Substitutions in a minibinder against pyridoxamine 5'-phosphate oxidase

The starting design was a 68-residue, four-helix minibinder set against the strands of pyridoxamine 5'-phosphate oxidase from Mycobacteriaceae. All structures and outcomes here were computed, not measured.

Target sequence: MKPARDVRTKRITLNIDPVEARDLLERVPRACVAFVDADGPRVEPVVVRCTDGHYMVGMPPNAARRITDDAEVVLLIDEGFQFFDLRAIYVRGHVQLCDVAASADDDRVWARLQPTRILAWDYASIREVEVDDES

Starting design: SDEVDKIYKQFKKFVDEFGDDFKELAKISKKDFKKALKAAKKLMKEQGESNIYRLLMILVIFVMVFQN

Predicted complex (target, then binder):
């Protein structure tokens, strides 16, 4: 018979290893980038291509004009509509605007994102982590 | 307003579940949170999105950027 543990001795986490959510990097169901400019915080929808840890972010021209080279941004790639299917990868890093050859009818400005921190979480993967002292 | 207060409380609870890596996000002032919320709602409207959890995830990004 296992006694019930006191909830106060456990910490709940939604964090997962980013590798467990790598399908988001392959499919990119939706993505946005956030940054701060002179007018405050902005969030812009983006297109993302991630190959072998290389992040390429395609931004609307209006967003690209507001970002300085080497600016710190946060990229969100996520999916889900209900509590149980929410998953996300957050990538904090710095962007370097690329010399982009015009492609087709797409006038996006591409940038390389150099990650400084990558985090992922999955709301369906609620986990308890014991925080026992000694006894 | 009442809506801002409700979402502010939901955000703090949502972020608290992220563990130590995100505990600083819960320290955002209500005043600064209101600015972030306004921007996040604008984006969701442009994308045709209304899900509260999507809003909370976008708010995490905004608060992370705002605290930089």
């Amino acid at each position: 018979m296992k006694p019930a543990r006191d909830v106060r001795t456990k910490r709940i986490t939604l964090n997962i290893d980013p590798v467990e959510a790598r399908d988001l990097l392959e499919r990119v169901p939706r993505a946005c980038v956030a940054f701060v400019d002179a007018d405050g915080p902005r969030v812009e929808p983006v297109v993302v291509r991630c190959t072998d840890g290389h992040y390429m972010v395609g931004m609307p021209p209006n967003a690209a004009r507001r970002i300085t080279d080497d600016a710190e941004v946060v990229l969100l790639i996520d999916e889900g509509f209900q509590f149980f299917d929410l998953r996300a990868i957050y990538v904090r890093g710095h962007v370097q605007l690329c010399d982009v050859a015009a492609s087709a009818d797409d006038d996006r400005v591409w940038a390389r994102l150099q990650p400084t921190r990558i985090l992922a979480w999955d709301y369906a993967s609620i986990r308890e982590v014991e925080v026992d002292d000694e006894s | 307003s009442d809506e801002v207060d409700k979402i502010y409380k939901q955000f703090k609870k949502f972020v608290d579940e992220f563990g130590d890596d995100f505990k600083e996000l819960a320290k955002i002032s209500k005043k600064d949170f209101k600015k972030a919320l306004k921007a996040a709602k604008k984006l969701m409207k442009e994308q045709g999105e209304s899900n509260i959890y999507r809003l909370l995830m976008i708010l995490v990004i905004f608060v992370m950027v705002f605290q930089n």

Helix 4 supplied most of the interface, laying M57, V60, I61, M64 and V65 across a largely hydrophobic surface around target A34, V74, L76 and Y90. Helix 3 met target V43 and P45, while helix 1 and the following loop reached target W121 and Y123. Each design was made from the best one so far, called the parent.

1. A39Q and R54K replaced an alanine grazing target P41 and an arginine that formed a salt bridge with target D78, beside target R30. This binder was expected to bind less avidly than the parent. It could not be placed reliably, leaving the cause open, though lysine may bridge to aspartate less well than arginine.

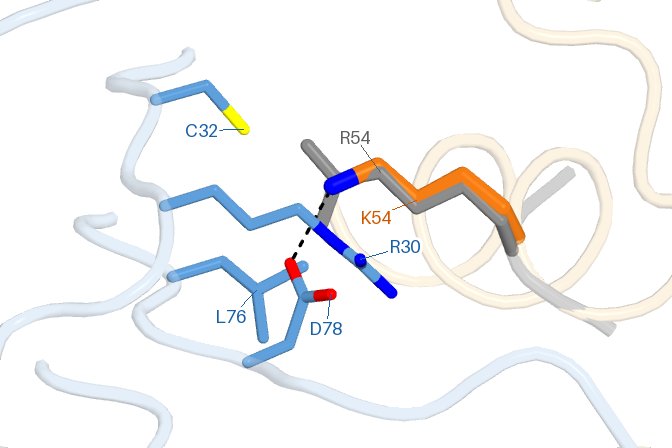
R54K near target R30 and D78, with the old side chain gray, the new one orange and target residues blue. These views use one predicted model apiece and draw its polar contacts as dashes; a bond that most other predictions lack is treated as absent in the text.

2. V65F enlarged a helix 4 valine resting on target A34, F35, V36 and V74. Against the parent, the variant lost on predicted affinity. No dependable pose emerged, but a ring may be too bulky here.

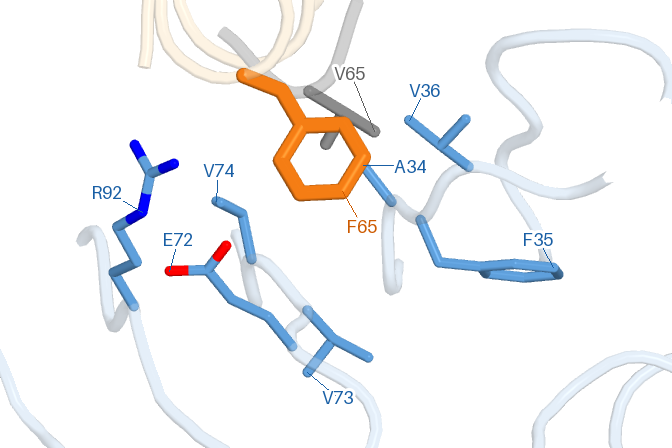
V65F beside target A34, F35, V36 and V74.

3. N51S changed a loop residue hydrogen-bonded to the backbone of target F81, and R54L changed the partner of target D78. The pair was predicted to be detrimental. Its placement was uncertain, although leucine cannot form a salt bridge, a plausible cost.

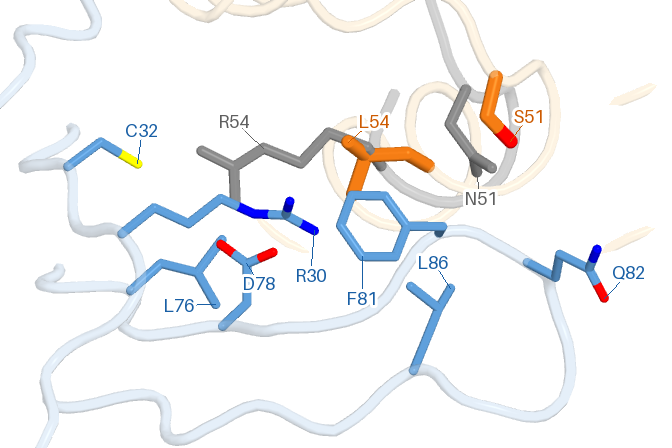
R54L and N51S near target R30, D78 and F81.

4. I61A shortened a helix 4 residue touching target A34, V74, L76 and Y90. Modelled binding moved sharply upward, and this design became the parent. A61 retained only target Y90, while binder F14 gained target W121 and binder D21 hydrogen-bonded to target N15. Isoleucine had probably crowded the sheet, so a smaller residue could let the whole binder settle.

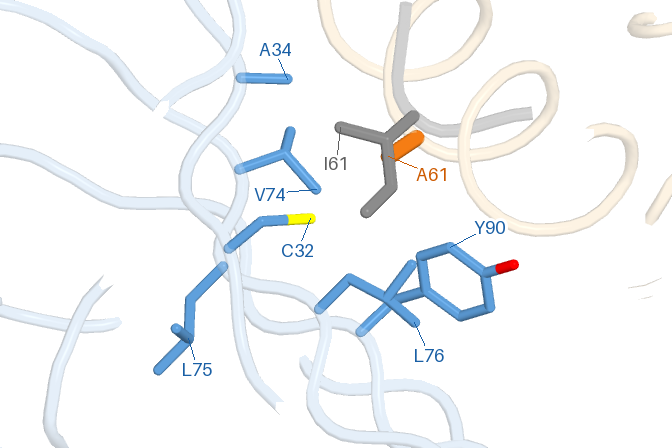
I61A facing target A34, V74, L76 and Y90.

5. A39F put a ring on helix 3, where alanine had skimmed target P41, R42 and V43. The computed outcome was a steep decline. F39 lay against target P41 and R42, and binder D21 gained a salt bridge to target R117. These added contacts did not explain the loss; space may be tight.

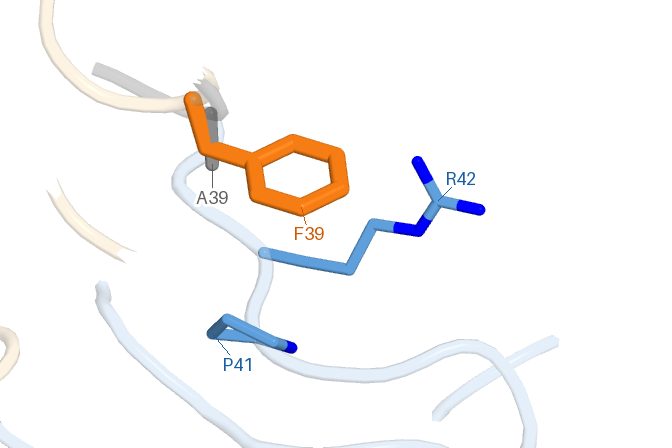
A39F beside target P41 and R42.

6. M57I and V65W altered helix 4, where methionine touched target D78, Y90 and W121, and valine touched target A34, F35 and V74. The binder was expected to bind far less avidly than the parent. I57 lacked the backbone hydrogen bond to target Y90, and W65 traded target A34 for V36. Branching at 57 or bulk at 65 could have unseated the helix.

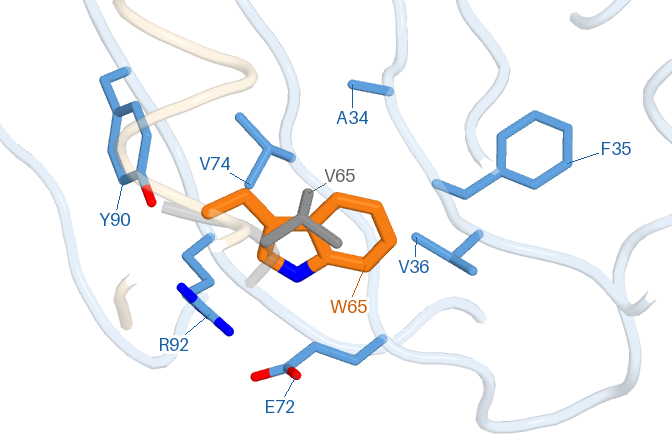
V65W near target A34, F35, V36 and V74.

7. F18W and A40W enlarged a helix 1 residue on target W121 and Y123 and a helix 3 residue just reaching target V43. The variant lost heavily on predicted affinity. With no trustworthy pose, crowding by either tryptophan remained a guess.

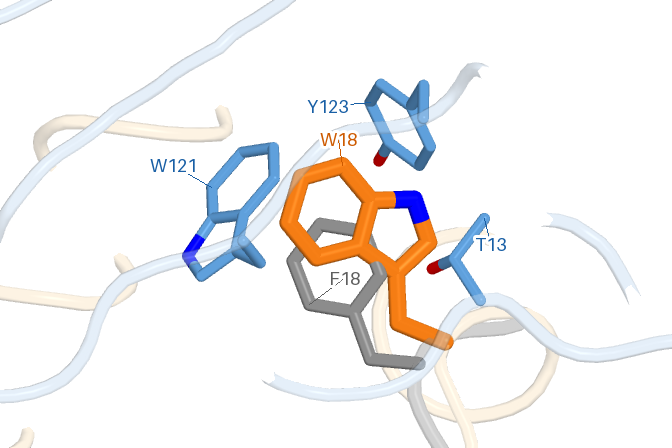
F18W, overlaid on the parent's pose, near target T13, W121 and Y123.

8. F18M replaced that same ring on target W121 and Y123, and L43F replaced a helix 3 leucine on target C32, V43 and P45. The pair was predicted to be beneficial and was carried forward. M18 kept target W121 and made backbone hydrogen bonds to target T13 and N15, while F43 added target E44. A closer helix 1, broader packing by helix 3, or both may have helped.

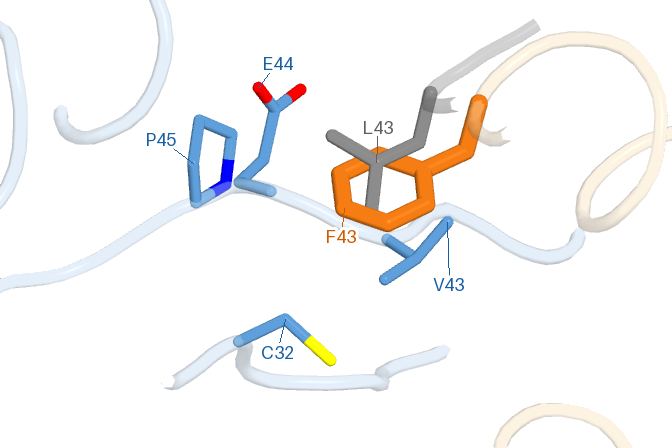
L43F against target C32, V43, E44 and P45.

9. D16E lengthened the helix 1 salt-bridge partner of target K10, and A61T enlarged the alanine on target V74 and Y90. Modelled binding moved far downward. E16 lost the bridge and only brushed target R11 and I12. T61 reached target L76, as isoleucine had, suggesting renewed crowding, though either substitution could have been responsible.

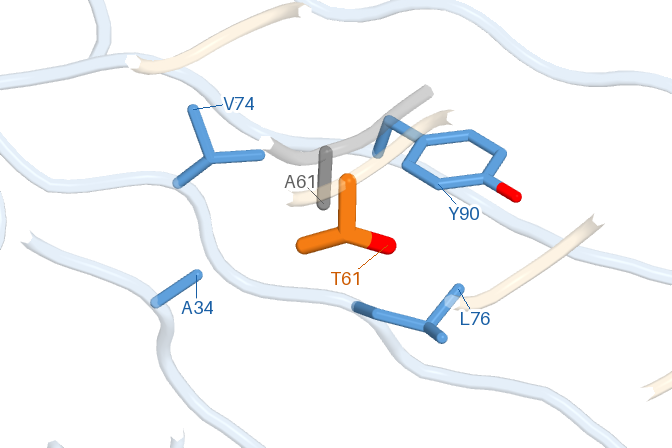
A61T facing target A34, V74, L76 and Y90.

10. M18Y changed the methionine at target T13, N15 and W121, and F62Y changed a helix 4 ring on target A34, P41, R42 and V43. The predicted result was a large decline. Y18 lost the backbone hydrogen bonds, and Y62 lost target R42. Bulk at 18 or a partly buried hydroxyl at 62 may have been costly.

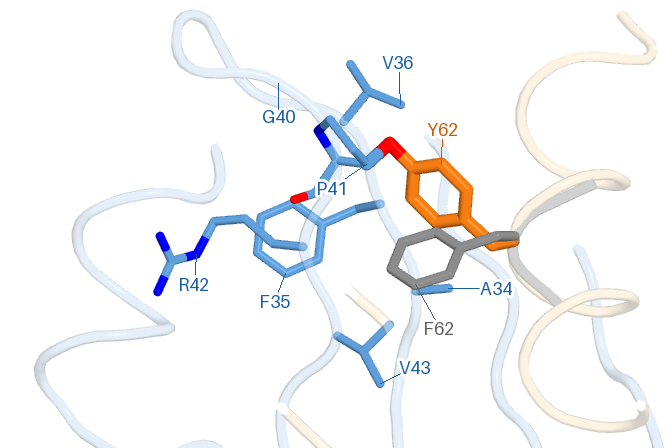
F62Y near target A34, P41, R42 and V43.

11. D21L replaced a loop aspartate at target N15 and L119, and F43Q replaced the ring covering target C32 and V43 through P45. This design was expected to bind much less avidly than the parent. L21 kept its packing but lost a backbone hydrogen bond, Q43 held only target V43, and helix 1 lost bonds to target K10 and T13. Polar glutamine probably covered the ring's patch poorly.

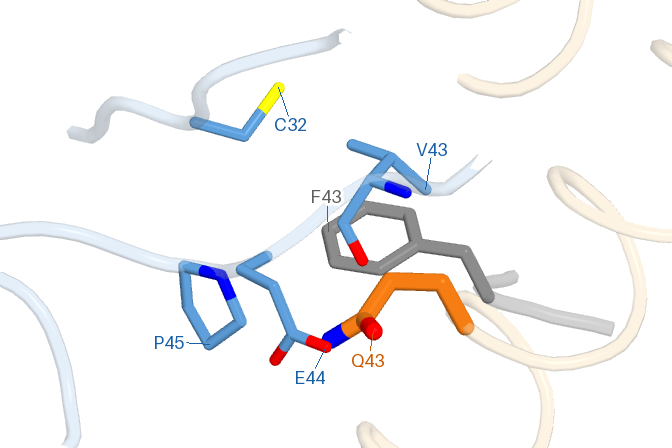
F43Q beside target C32, V43, E44 and P45.

12. K35Q removed the charge from a helix 3 residue leaning on target P41. The variant tied with the parent on predicted affinity and was not kept. Glutamine touched the same proline, suggesting that this contact needed no charge.

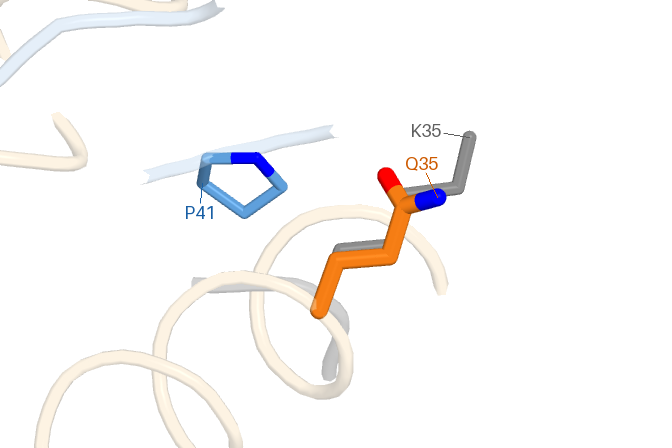
K35Q beside target P41.

13. D20E extended a loop residue that had a backbone hydrogen bond to target N15. It was predicted to be neutral, so the parent stayed. E20 merely grazed that asparagine, implying that the bond contributed little.

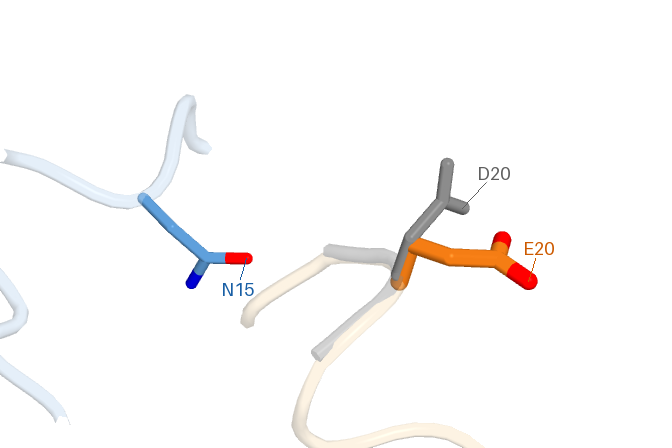
D20E beside target N15.

14. E17F changed a helix 1 residue hydrogen-bonded to target T13, and M57S shortened the methionine on target D78, L86, A88 and Y90. Modelled binding moved neither up nor down, and the parent remained. Both positions kept their backbone hydrogen bonds. F17 added packing on target R11 and F83, perhaps offsetting the packing that S57 gave up.

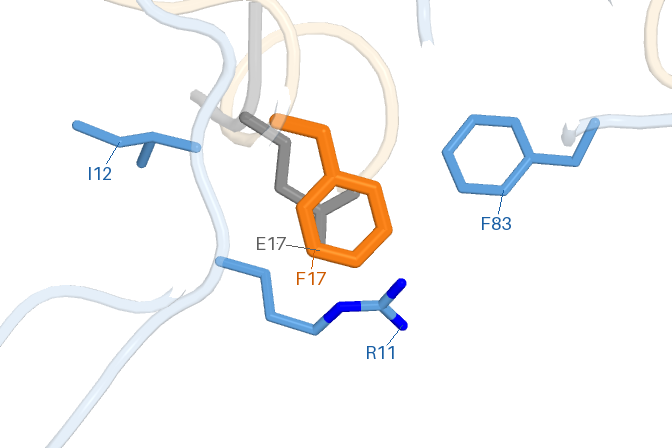
E17F near target R11, I12 and F83.

15. M18L and F62L replaced the methionine at target T13, N15 and W121 and the ring on target A34 and P41 through V43. The computed outcome was an improvement, making this the parent. L62 kept the same partners, while L18 packed against target L14 and W121 and paired backbone to backbone with target L14 and N15. Binder D20 and D21 gained salt bridges to target R11 and R117, respectively. Better seating around position 18 was a plausible cause, but neither substitution was tested alone.

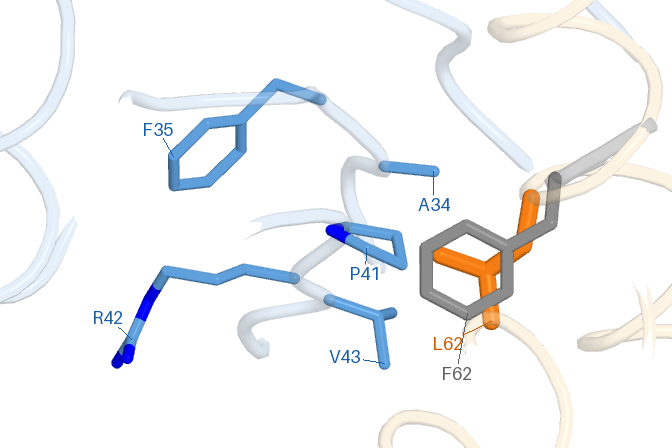
F62L against target A34, P41, R42 and V43.

16. D21L removed the aspartate now bonded to target N15 and R117, and Q47I changed a helix 3 residue on target P45. The binder was expected to bind about as avidly as the parent, which was retained. L21 still lay against target N15 and L119, while I47 made no lasting contact. The aspartate's bonds seemed dispensable here, pointing tentatively to F43Q as the liability in design 11.

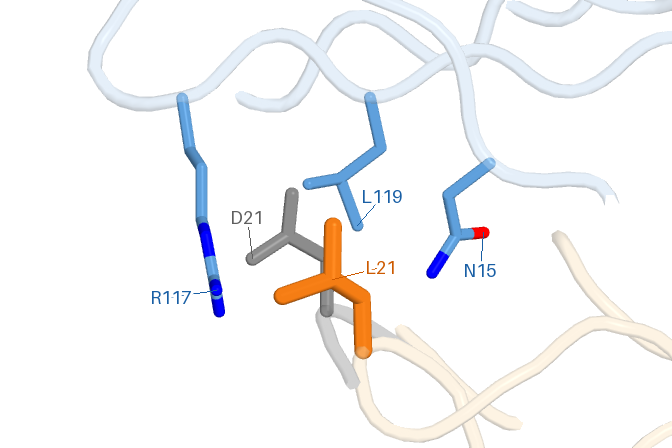
D21L near target N15, R117 and L119.

17. F22E replaced a loop ring nestled among target N15, Y90, L119, A120 and W121, and V60F enlarged a helix 4 valine on target Y90. Against the parent, the variant lost on predicted affinity. E22 made only a salt bridge to target R117, F60 added target L119, and binder L18 lost its backbone pairing. The new contacts probably could not repay the lost hydrophobic burial.

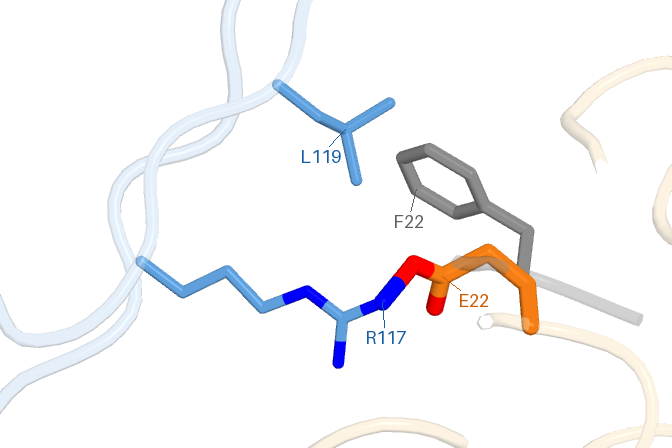
F22E near target R117 and L119, with the parent overlaid on the variant's pose.

Design 15 was the best overall. It carried F18L, L43F, I61A and F62L, had a confidently modelled interface, and was predicted to bind far better than the start.

Final design: SDEVDKIYKQFKKFVDELGDDFKELAKISKKDFKKALKAAKKFMKEQGESNIYRLLMILVALVMVFQN

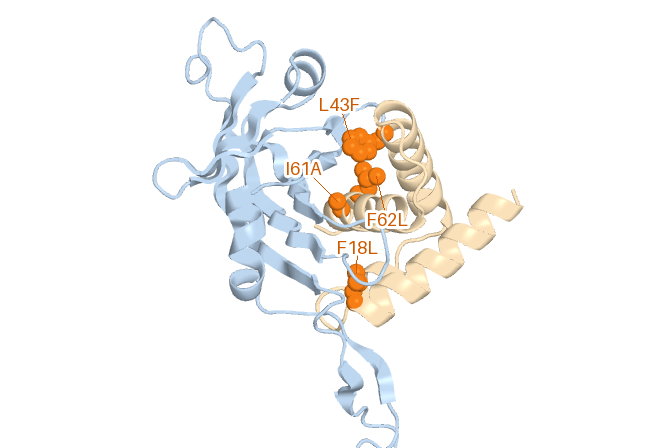
The final complex, with the target pale blue, the binder pale orange and side chains differing from the start as orange spheres.

The predictions favored a hydrophobic helix 4 lying close to the target's sheet. The clearest preference was for a small residue, alanine, at binder position 61, accompanied by leucine at 62 and compact valine at 65. Around this core, the preferred binder had F43 over target C32 and P45, aliphatic L18 against target L14 and W121, F22 on target L119 and W121, and R54 paired with target D78. The evidence at binder positions 18, 22, 43, 54 and 62 came only from paired substitutions.

Binder positions 20 and 35 tolerated the modest polar changes tried. The predictions argued against aromatic bulk at 39 and 65 and branched residues at 61, and more tentatively against large rings at 18, polar residues at 22 and 43, and replacing R54. Overall, they rewarded side chains that fit the available space more than those that simply touched more of the target.